The target is a bacterial YdhG-like domain-containing protein, possibly a single domain of it.

Target sequence: MRRAKPAGEKPPAKKTATKKAVSKNENKTQPTAASVEAFIDGVENETRRRDSRTLLTLMKKITGEPPKMWGASMIGFGKYRYKYESGREGEFFLTGFSPRAASLSVYILPGYEDNSDLLAKLGKHKTGKSCLYINKLEDVDLGVLEKLIARSVAHMRKTYRV

Starting nanobody, numbered sequentially along the chain: QVQLQESGGGLVQPGGSLRLSCAASGSDFKAYLMGWYRQAPGKQREQVATILSDGLANYADSVKGRFTISRDNAKNTVYLQMNSLKPEDTAVYYCNALRLSYREGALDSWGQGTQVTVSS

Structure prediction before any mutation:
């Protein structure tokens, strides 16, 4: 089952490649761990900053991958490749999160179909296409969240053989 | 906090096998994400495998297919079965227990480590 990745935010497979002879294709694929820590340190809301560090530790242990910045505000773990029917390729992370002003986006990329039992037990959240919106980790059962993330990662690894 | 004690390390020839055990003392073992880490001389400690309370596991690429993590929640013990051992697997192996708390964040507990040496 292949699928171009949507989610409220899709992987940015954009056309800036028109100046293809010139620039910085590598900057889109491999941000460094140092910029992740500086980004989290710059999060103004103390609850979001604290919760970001908890998610950082959890997702690192679930995936065994270092955190990396993806785009301006997403912190991603691991990587998989996908291919549109047109032959265009993209990459995205296996799981990740983004601290926002009032909530955390937690990326559950396979979606929720096989996880309705866990979502019912999670606590206060909103669902988006490929992520959960959680105001703060205090609002949710951390053990349930851990299982949701781990199942999502396991699914992605199996589907994309990574 | 939980206290962790590793055992089962030793000297083994390349291609051999070892089984590490980590006994946890204290209650609430099921609340912990358990893991094995290793540190070779002069290198940073690296994650080898982790396992959730329900048995879902993750492995480093370097050990996939050779190592198996498991846990026995009734005995408060986590295991690492290491097969097809290579000299590159030589390290001190540490047990780790992670508990999440919304007040205190991610809380790690570590064992004292057990030496595994793979040498002909």
């Amino acid at each position: 089952m292949r699928r171009a990745k949507p989610a409220g935010e899709k992987p940015p497979a954009k056309k800036t490649a028109t100046k293809k002879a010139v620039s910085k294709n590598e900057n889109k694929t491999q941000p460094t761990a140092a910029s992740v820590e500086a980004f989290i340190d710059g999060v103004e809301n103390e609850t979001r900053r604290r919760d970001s560090r908890t998610l950082l530790t959890l997702m690192k242990k679930i995936t065994g991958e270092p955190p990396k910045m993806w785009g301006a505000s997403m912190i991603g773990f691991g990587k998989y490749r996908y291919k549109y029917e047109s032959g265009r390729e993209g990459e995205f992370f296996l799981t990740g999160f983004s601290p926002r002003a009032a909530s955390l986006s937690v990326y559950i990329l396979p979606g929720y179909e096989d996880n309705s039992d866990l979502l019912a037990k999670l606590g206060k959240h909103k669902t988006g296409k490929s992520c959960l919106y959680i105001n703060k980790l205090e609002d949710v059962d951390l053990g349930v969240l851990e299982k949701l993330i781990a199942r999502s990662v396991a699914h992605m690894r199996k589907t994309y053989r990574v | 906090q939980v206290q962790l004690q590793e055992s089962g390390g030793g000297l083994v020839q390349p291609g051999g096998s070892l089984r590490l055990s980590c006994a946890a003392s204290g209650s609430d073992f099921k609340a912990y994400l358990m893991g094995w880490y290793r540190q070779a001389p002069g290198k940073q400690r690296e994650q080898v495998a982790t396992i959730l309370s329900d048995g879902l596991a993750n492995y480093a690429d370097s050990v996939k297919g050779r190592f198996t993590i498991s846990r026995d929640n009734a005995k408060n013990t986590v295991y690492l079965q290491m097969n097809s051992l290579k000299p590159e697997d030589t390290a001190v192996y540490y047990c780790n227990a992670l508990r999440l708390s919304y007040r205190e964040g991610a809380l790690d507990s570590w064992g004292q480590g057990t030496q595994v040496t793979v040498s002909s």

Every structure described here, and every gain or loss, was a computational estimate rather than a measurement.

The first trial made N96Q + R103Q, and the resulting interface was predicted to be far less stable than that of the starting design, which remained the baseline. In the binder's CDR3, N96 had hydrogen-bonded to target K61, while R103 had no steady partner. The variant could not be placed reliably on the target. Glutamine keeps the amide but adds a carbon, so it may have overshot K61, though the two changes were not tested separately.

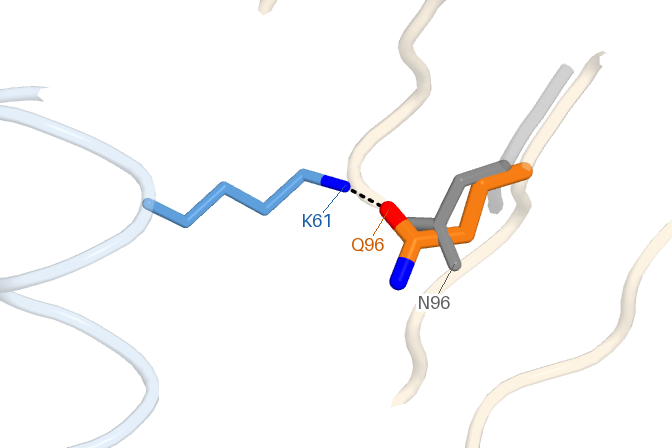
N96Q beside target K61, with the old side chain in gray, the new one in orange and target residues in blue. Each close-up shows one of several predicted models, with close polar atoms joined by dashes; the text follows the consensus of the predictions, so the two can differ.

For D54S + L56G, both in CDR2, the short verdict on predicted binding was much worse. Binder L56 had rested against A150 and R151 on a target helix, whereas D54 only grazed K147. No dependable binding mode emerged. Glycine removes the whole leucine side chain and loosens the backbone, making L56G the likelier cause, but the lost negative charge near a basic surface could also have mattered.

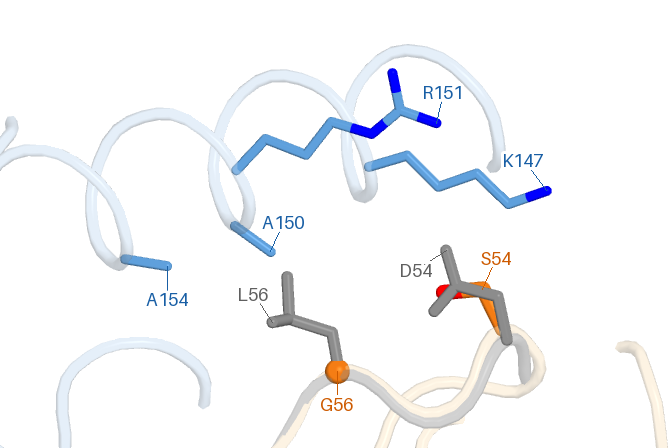
L56G + D54S laid onto the earlier design's pose, with target K147, A150, R151 and A154.

L33N + L100S versus the baseline: far weaker in prediction, with no settled position on the target. L100 in the binder's CDR3 had packed against target L58 and L142, and L33 in CDR1 had lightly brushed target L58, K61 and E146. Both changes put small polar groups in place of leucine, which probably left a hydrophobic patch poorly covered.

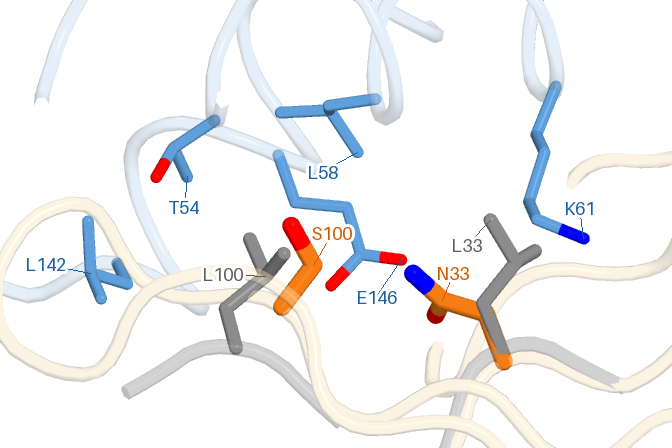
L100S + L33N laid onto the earlier design's pose, with target T54, L58, K61, L142 and E146.

After N58I + L100I, the modelled interface was much less stable, and its geometry was uncertain. N58 in the binder's CDR2 had hydrogen-bonded to target R157 and to the backbone of I62 and T63, bonds an isoleucine side chain cannot make. L100I stayed hydrophobic but moved the branch point toward the backbone, which may have spoiled its fit against target L58 and L142. Either change could have been responsible.

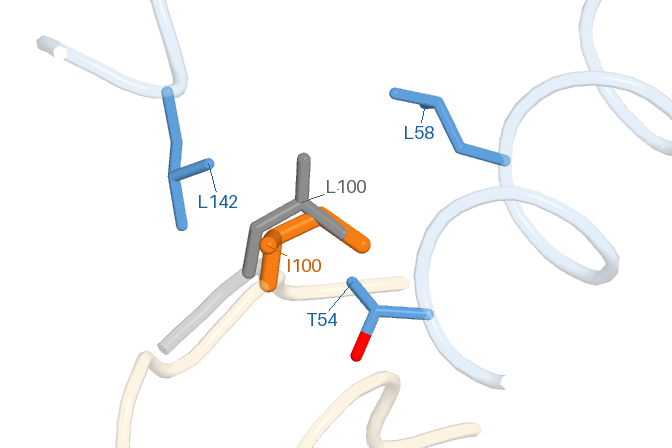
L100I with target T54, L58 and L142.

Summed up in a word, the prediction for S53D + Y102F was better. In CDR2, S53 had scarcely reached target K147, but D53 formed a salt bridge with it. In CDR3, F102 kept the tyrosine's packing against target E138 and gained a hydrogen bond, through backbone, with target R50. The new charge pair was an appealing explanation, although the credit could not be divided. Both changes entered the baseline.

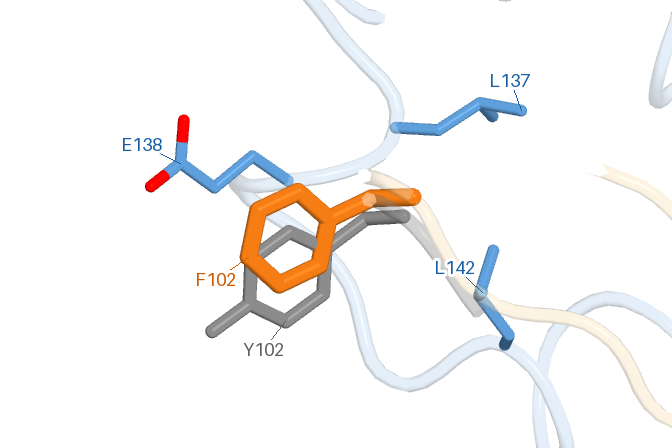
Y102F with target L137, E138 and L142.

S101D, set against this new baseline, came out weaker in prediction and was dropped. This CDR3 residue only skimmed target L142, whether serine or aspartate. The losses appeared elsewhere: binder L52 stopped packing on target E146, and binder N58 on I62 and T63. An added negative charge near the target's acidic E138, D141 and E146 may have shifted the binder, but the local contacts did not explain the result.

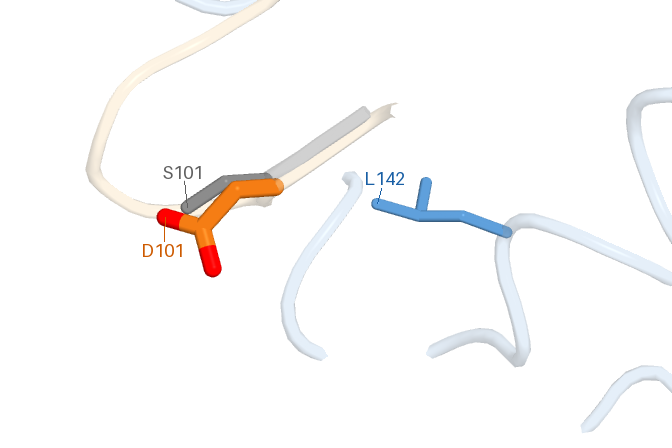
S101D beside target L142.

The interface after L33R + F102N was predicted to be far less stable, and no trustworthy complex was obtained. Binder L33 had sat at the fringe of target L58, K61, I62 and E146, where arginine would bring bulk and a positive charge close to the lysine. F102N also removed the ring that had lain against target E138. Crowding, repulsion and lost packing were all possible causes.

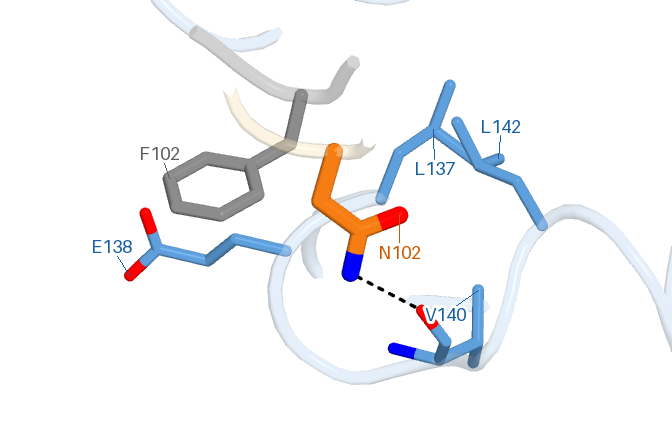
F102N with target L137, E138, V140 and L142.

My summary of the computed result for L52V + D53Q would be much worse, with no clear docking arrangement. Binder L52 had packed along target E146, K147 and A150, and the shorter valine may not have spanned that stretch. Glutamine at 53 gave up the salt bridge with K147. Since the starting design had docked without that bridge, its loss alone seemed an incomplete explanation.

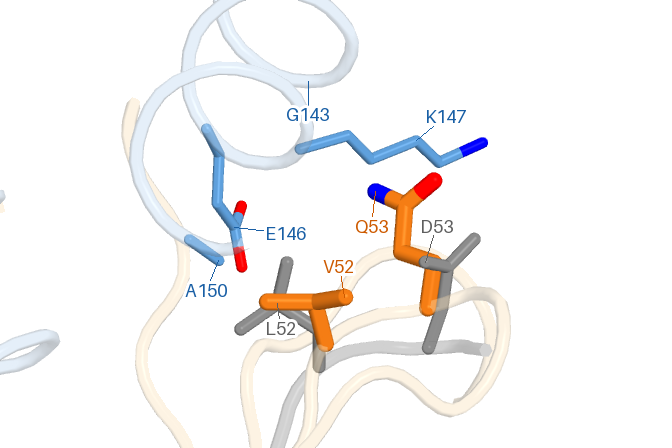
L52V + D53Q with target G143, E146, K147 and A150.

L100A + F102P compared with the baseline: predicted to be far weaker, and without a credible pose. Alanine removed most of the side chain that had covered target L58 and L142. Proline replaced the ring against target E138 and restricted the CDR3 backbone at a residue that had hydrogen-bonded to target R50. The pair probably cost both contact surface and loop shape.

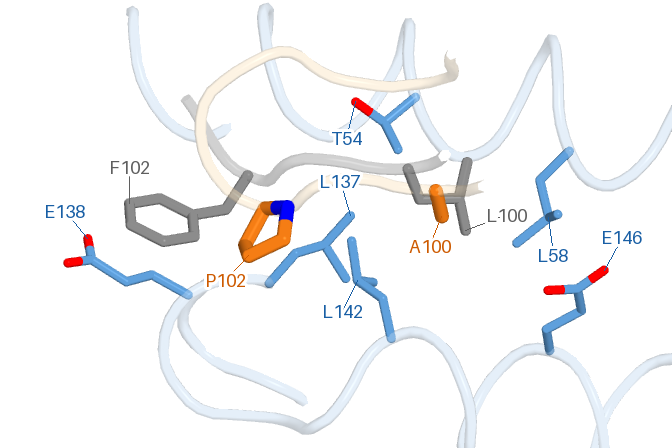
F102P + L100A with target T54, L58, L137, E138, L142 and E146.

With L98I + F102L, the interface was expected to be much less stable, and the binder's placement was left unresolved. L98 in CDR3 had lain against target T57 and K61, and F102 against E138. Both replacements were hydrophobic, so the result suggested that hydrophobicity was not enough and that shape or reach mattered at one or both positions.

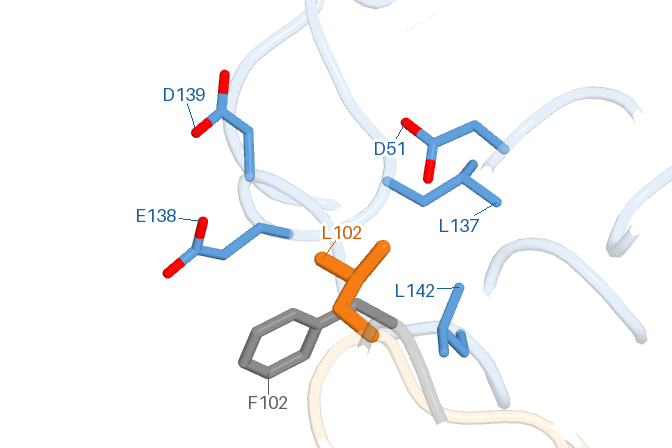
F102L laid onto the earlier design's pose, with target D51, L137, E138, D139 and L142.

The verdict on G105S, again a prediction, was far worse. This CDR3 glycine had made only glancing contact with target T54, yet the serine variant had no reliable pose. So small a contact did not account for the loss. The loop may have needed a backbone conformation that glycine adopts easily, or there may have been no room for a side chain.

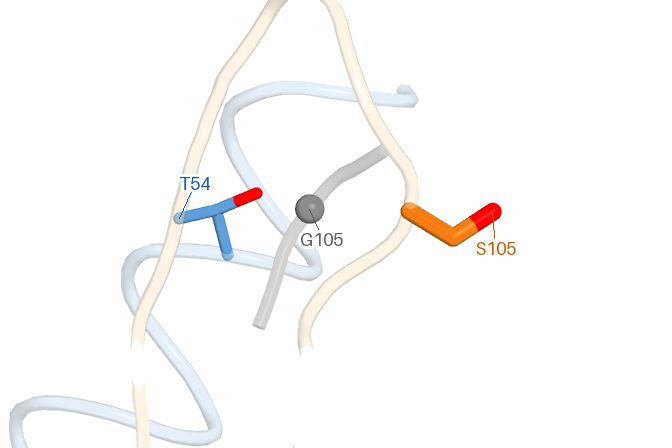
G105S laid onto the earlier design's pose, beside target T54.

L56F versus the baseline: much weaker, as modelled. Binder L56 had been nestled against target A150, R151 and A154, and with phenylalanine no convincing arrangement was found. Small alanines on a helix offer a shallow surface that leucine can cover closely, and a larger, rigid ring plausibly fitted it poorly. Because this change came alone, the loss could be assigned to position 56.

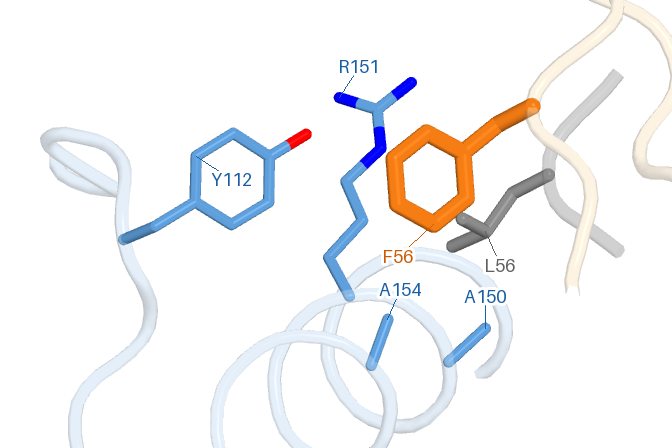
L56F with target Y112, A150, R151 and A154.

The computed interface after L33F + N58L was far less stable, with no well-defined pose. Binder N58 had packed on target I62 and T63 while hydrogen-bonding to the T63 backbone and to R157. Leucine is similar in size but cannot supply those bonds. Phenylalanine at 33 may also have crowded the space beside target L58, K61, I62 and E146, so neither position could be singled out.

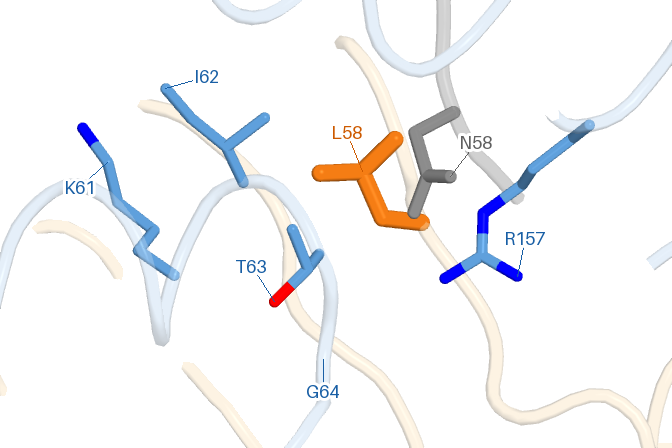
N58L with target K61, I62, T63, G64 and R157.

If I had to sum up T50Y + A106Q, it would be much worse in predicted binding. T50 in the binder's CDR2 had hydrogen-bonded to the backbone of target K61, and A106 in CDR3 had sat against target T57. The variant could not be docked with any certainty. Both changes put large side chains where small ones had approached the helix closely, so steric crowding was a reasonable inference.

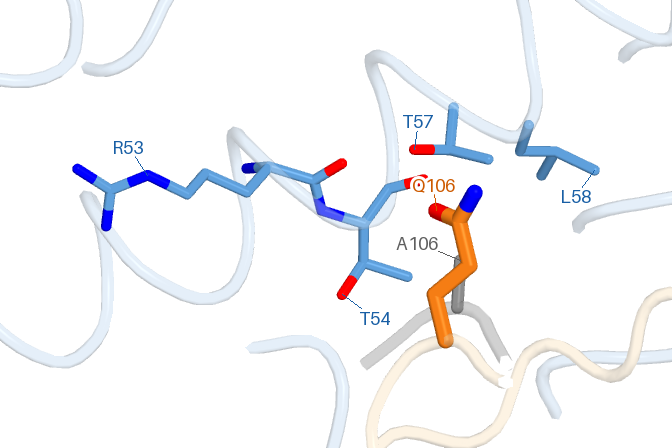
A106Q laid onto the earlier design's pose, with target R53, T54, T57 and L58.

F102R + L107I against the baseline: predicted to be stronger, and both were carried forward. Binder R102 still packed on target E138, added packing on L142 and hydrogen-bonded to the backbone of V140. The backbone bond to target R50 disappeared, as did binder N58's packing on I62. Arginine's long aliphatic stem and polar tip plausibly suited this mixed hydrophobic and acidic patch. Position 107 had no steady target contact before or after, so R102 was the likelier contributor, though an indirect effect of I107 on CDR3 was not excluded.

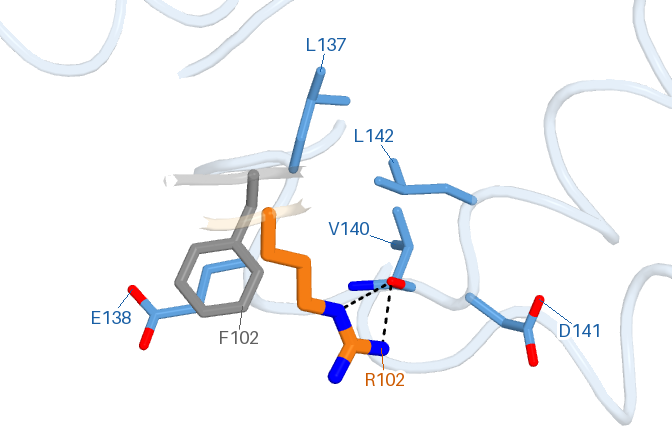
F102R with target L137, E138, V140, D141 and L142.

After L98I + A106S, the interface was modelled as much less stable, and no reliable pose remained. Binder L98 had packed against target T57, L58 and K61, and A106 against T54 and T57. L98I had now featured in two large losses, which cast suspicion on branching near the backbone there. It was never tried alone, however, and serine's hydroxyl may also have been unwelcome in a snug contact.

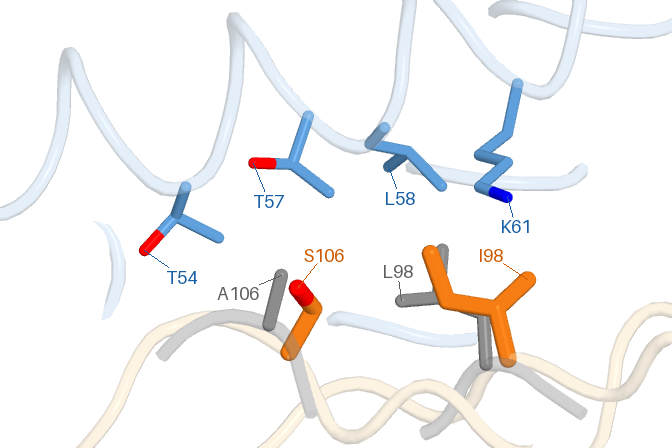
L98I + A106S with target T54, T57, L58 and K61.

L56F was tried on the updated baseline, and the prediction was, in short, far worse. The binder's leucine had still been packed on target A150, R151 and A154, and the phenylalanine variant again lacked a dependable pose. The changes in CDR3 had not rescued it, which supported a local problem with the ring's size or shape.

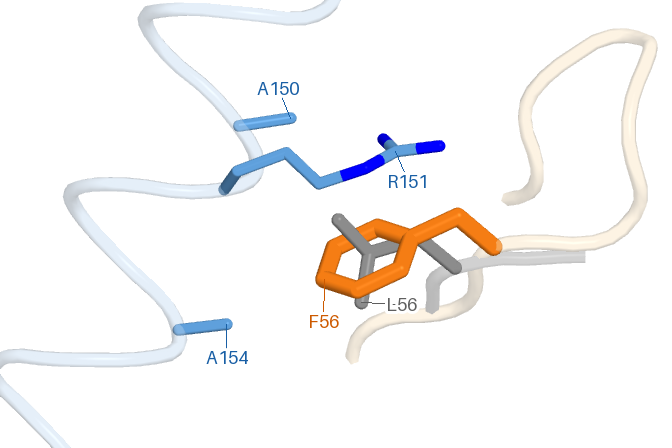
L56F with target A150, R151 and A154.

L52I versus the baseline: stronger in predicted binding, and it was kept. In this baseline, binder L52 had packed on target K147 and A150, and I52 reached E146 as well. Binder L33 also gained packing on E146, and N58 regained it on I62. The same volume, branched differently, seemed to seat the binder more closely. This also suggested that any difficulty with valine here had come from its smaller size rather than its branching.

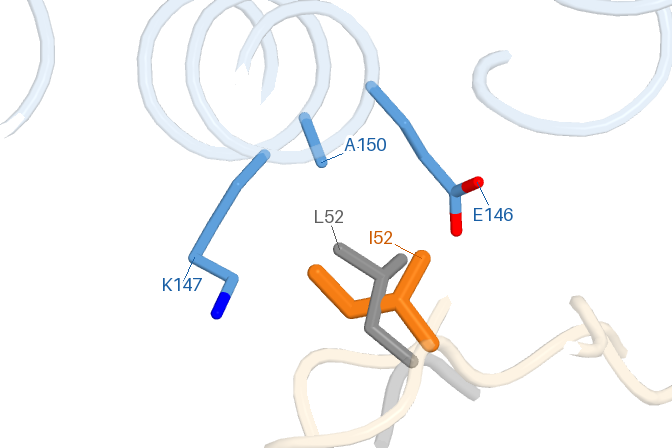
L52I with target E146, K147 and A150.

The best design overall carried L52I + S53D + Y102R + L107I relative to the start. It was predicted to bind far better than the starting nanobody, with a confidently modelled interface.

Final sequence: QVQLQESGGGLVQPGGSLRLSCAASGSDFKAYLMGWYRQAPGKQREQVATIIDDGLANYADSVKGRFTISRDNAKNTVYLQMNSLKPEDTAVYYCNALRLSRREGAIDSWGQGTQVTVSS

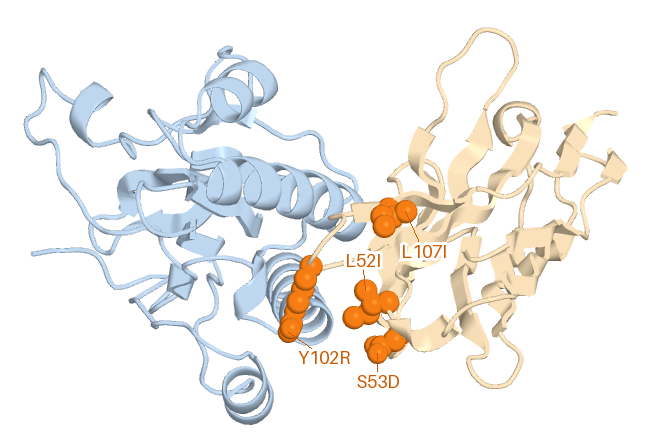
The whole final complex, with the target in pale blue, the binder in pale orange and side chains that differ from the start as orange spheres.

The predictions favored a binder that surrounded target K61 with polar partners: hydrogen bonds from Y37 and N96, a salt bridge from D108, and bonds to its backbone from Q47 and T50. Nearby, the amide of binder N58 engaged the target's T63 backbone and R157. Close-fitting aliphatic side chains supplied much of the packing, with binder L98 on target T57, L58 and K61, L100 on L58 and L142, L33 on K61 and E146, and the small A106 on T57.

Along the target's other contacted helix, the models favored binder I52 against E146, K147 and A150, and L56 against A150, R151 and A154. Acidic side chains complemented the basic residues there, with binder D53 pairing with K147 and D54 with R151 in the final model. At binder position 102, the best design used arginine to reach target E138, V140 and L142. Binder K64 remained close to the like-charged target R157, a possible liability that no trial tested.

The clearest changes to avoid, each predicted to be harmful on its own, were phenylalanine at binder position 56, serine in place of G105 and, less severely, aspartate at 101. Paired changes argued more tentatively against replacing L33, L98 or L100, making N58 hydrophobic, lengthening N96, shrinking residues 52 or 56, and enlarging T50 or A106.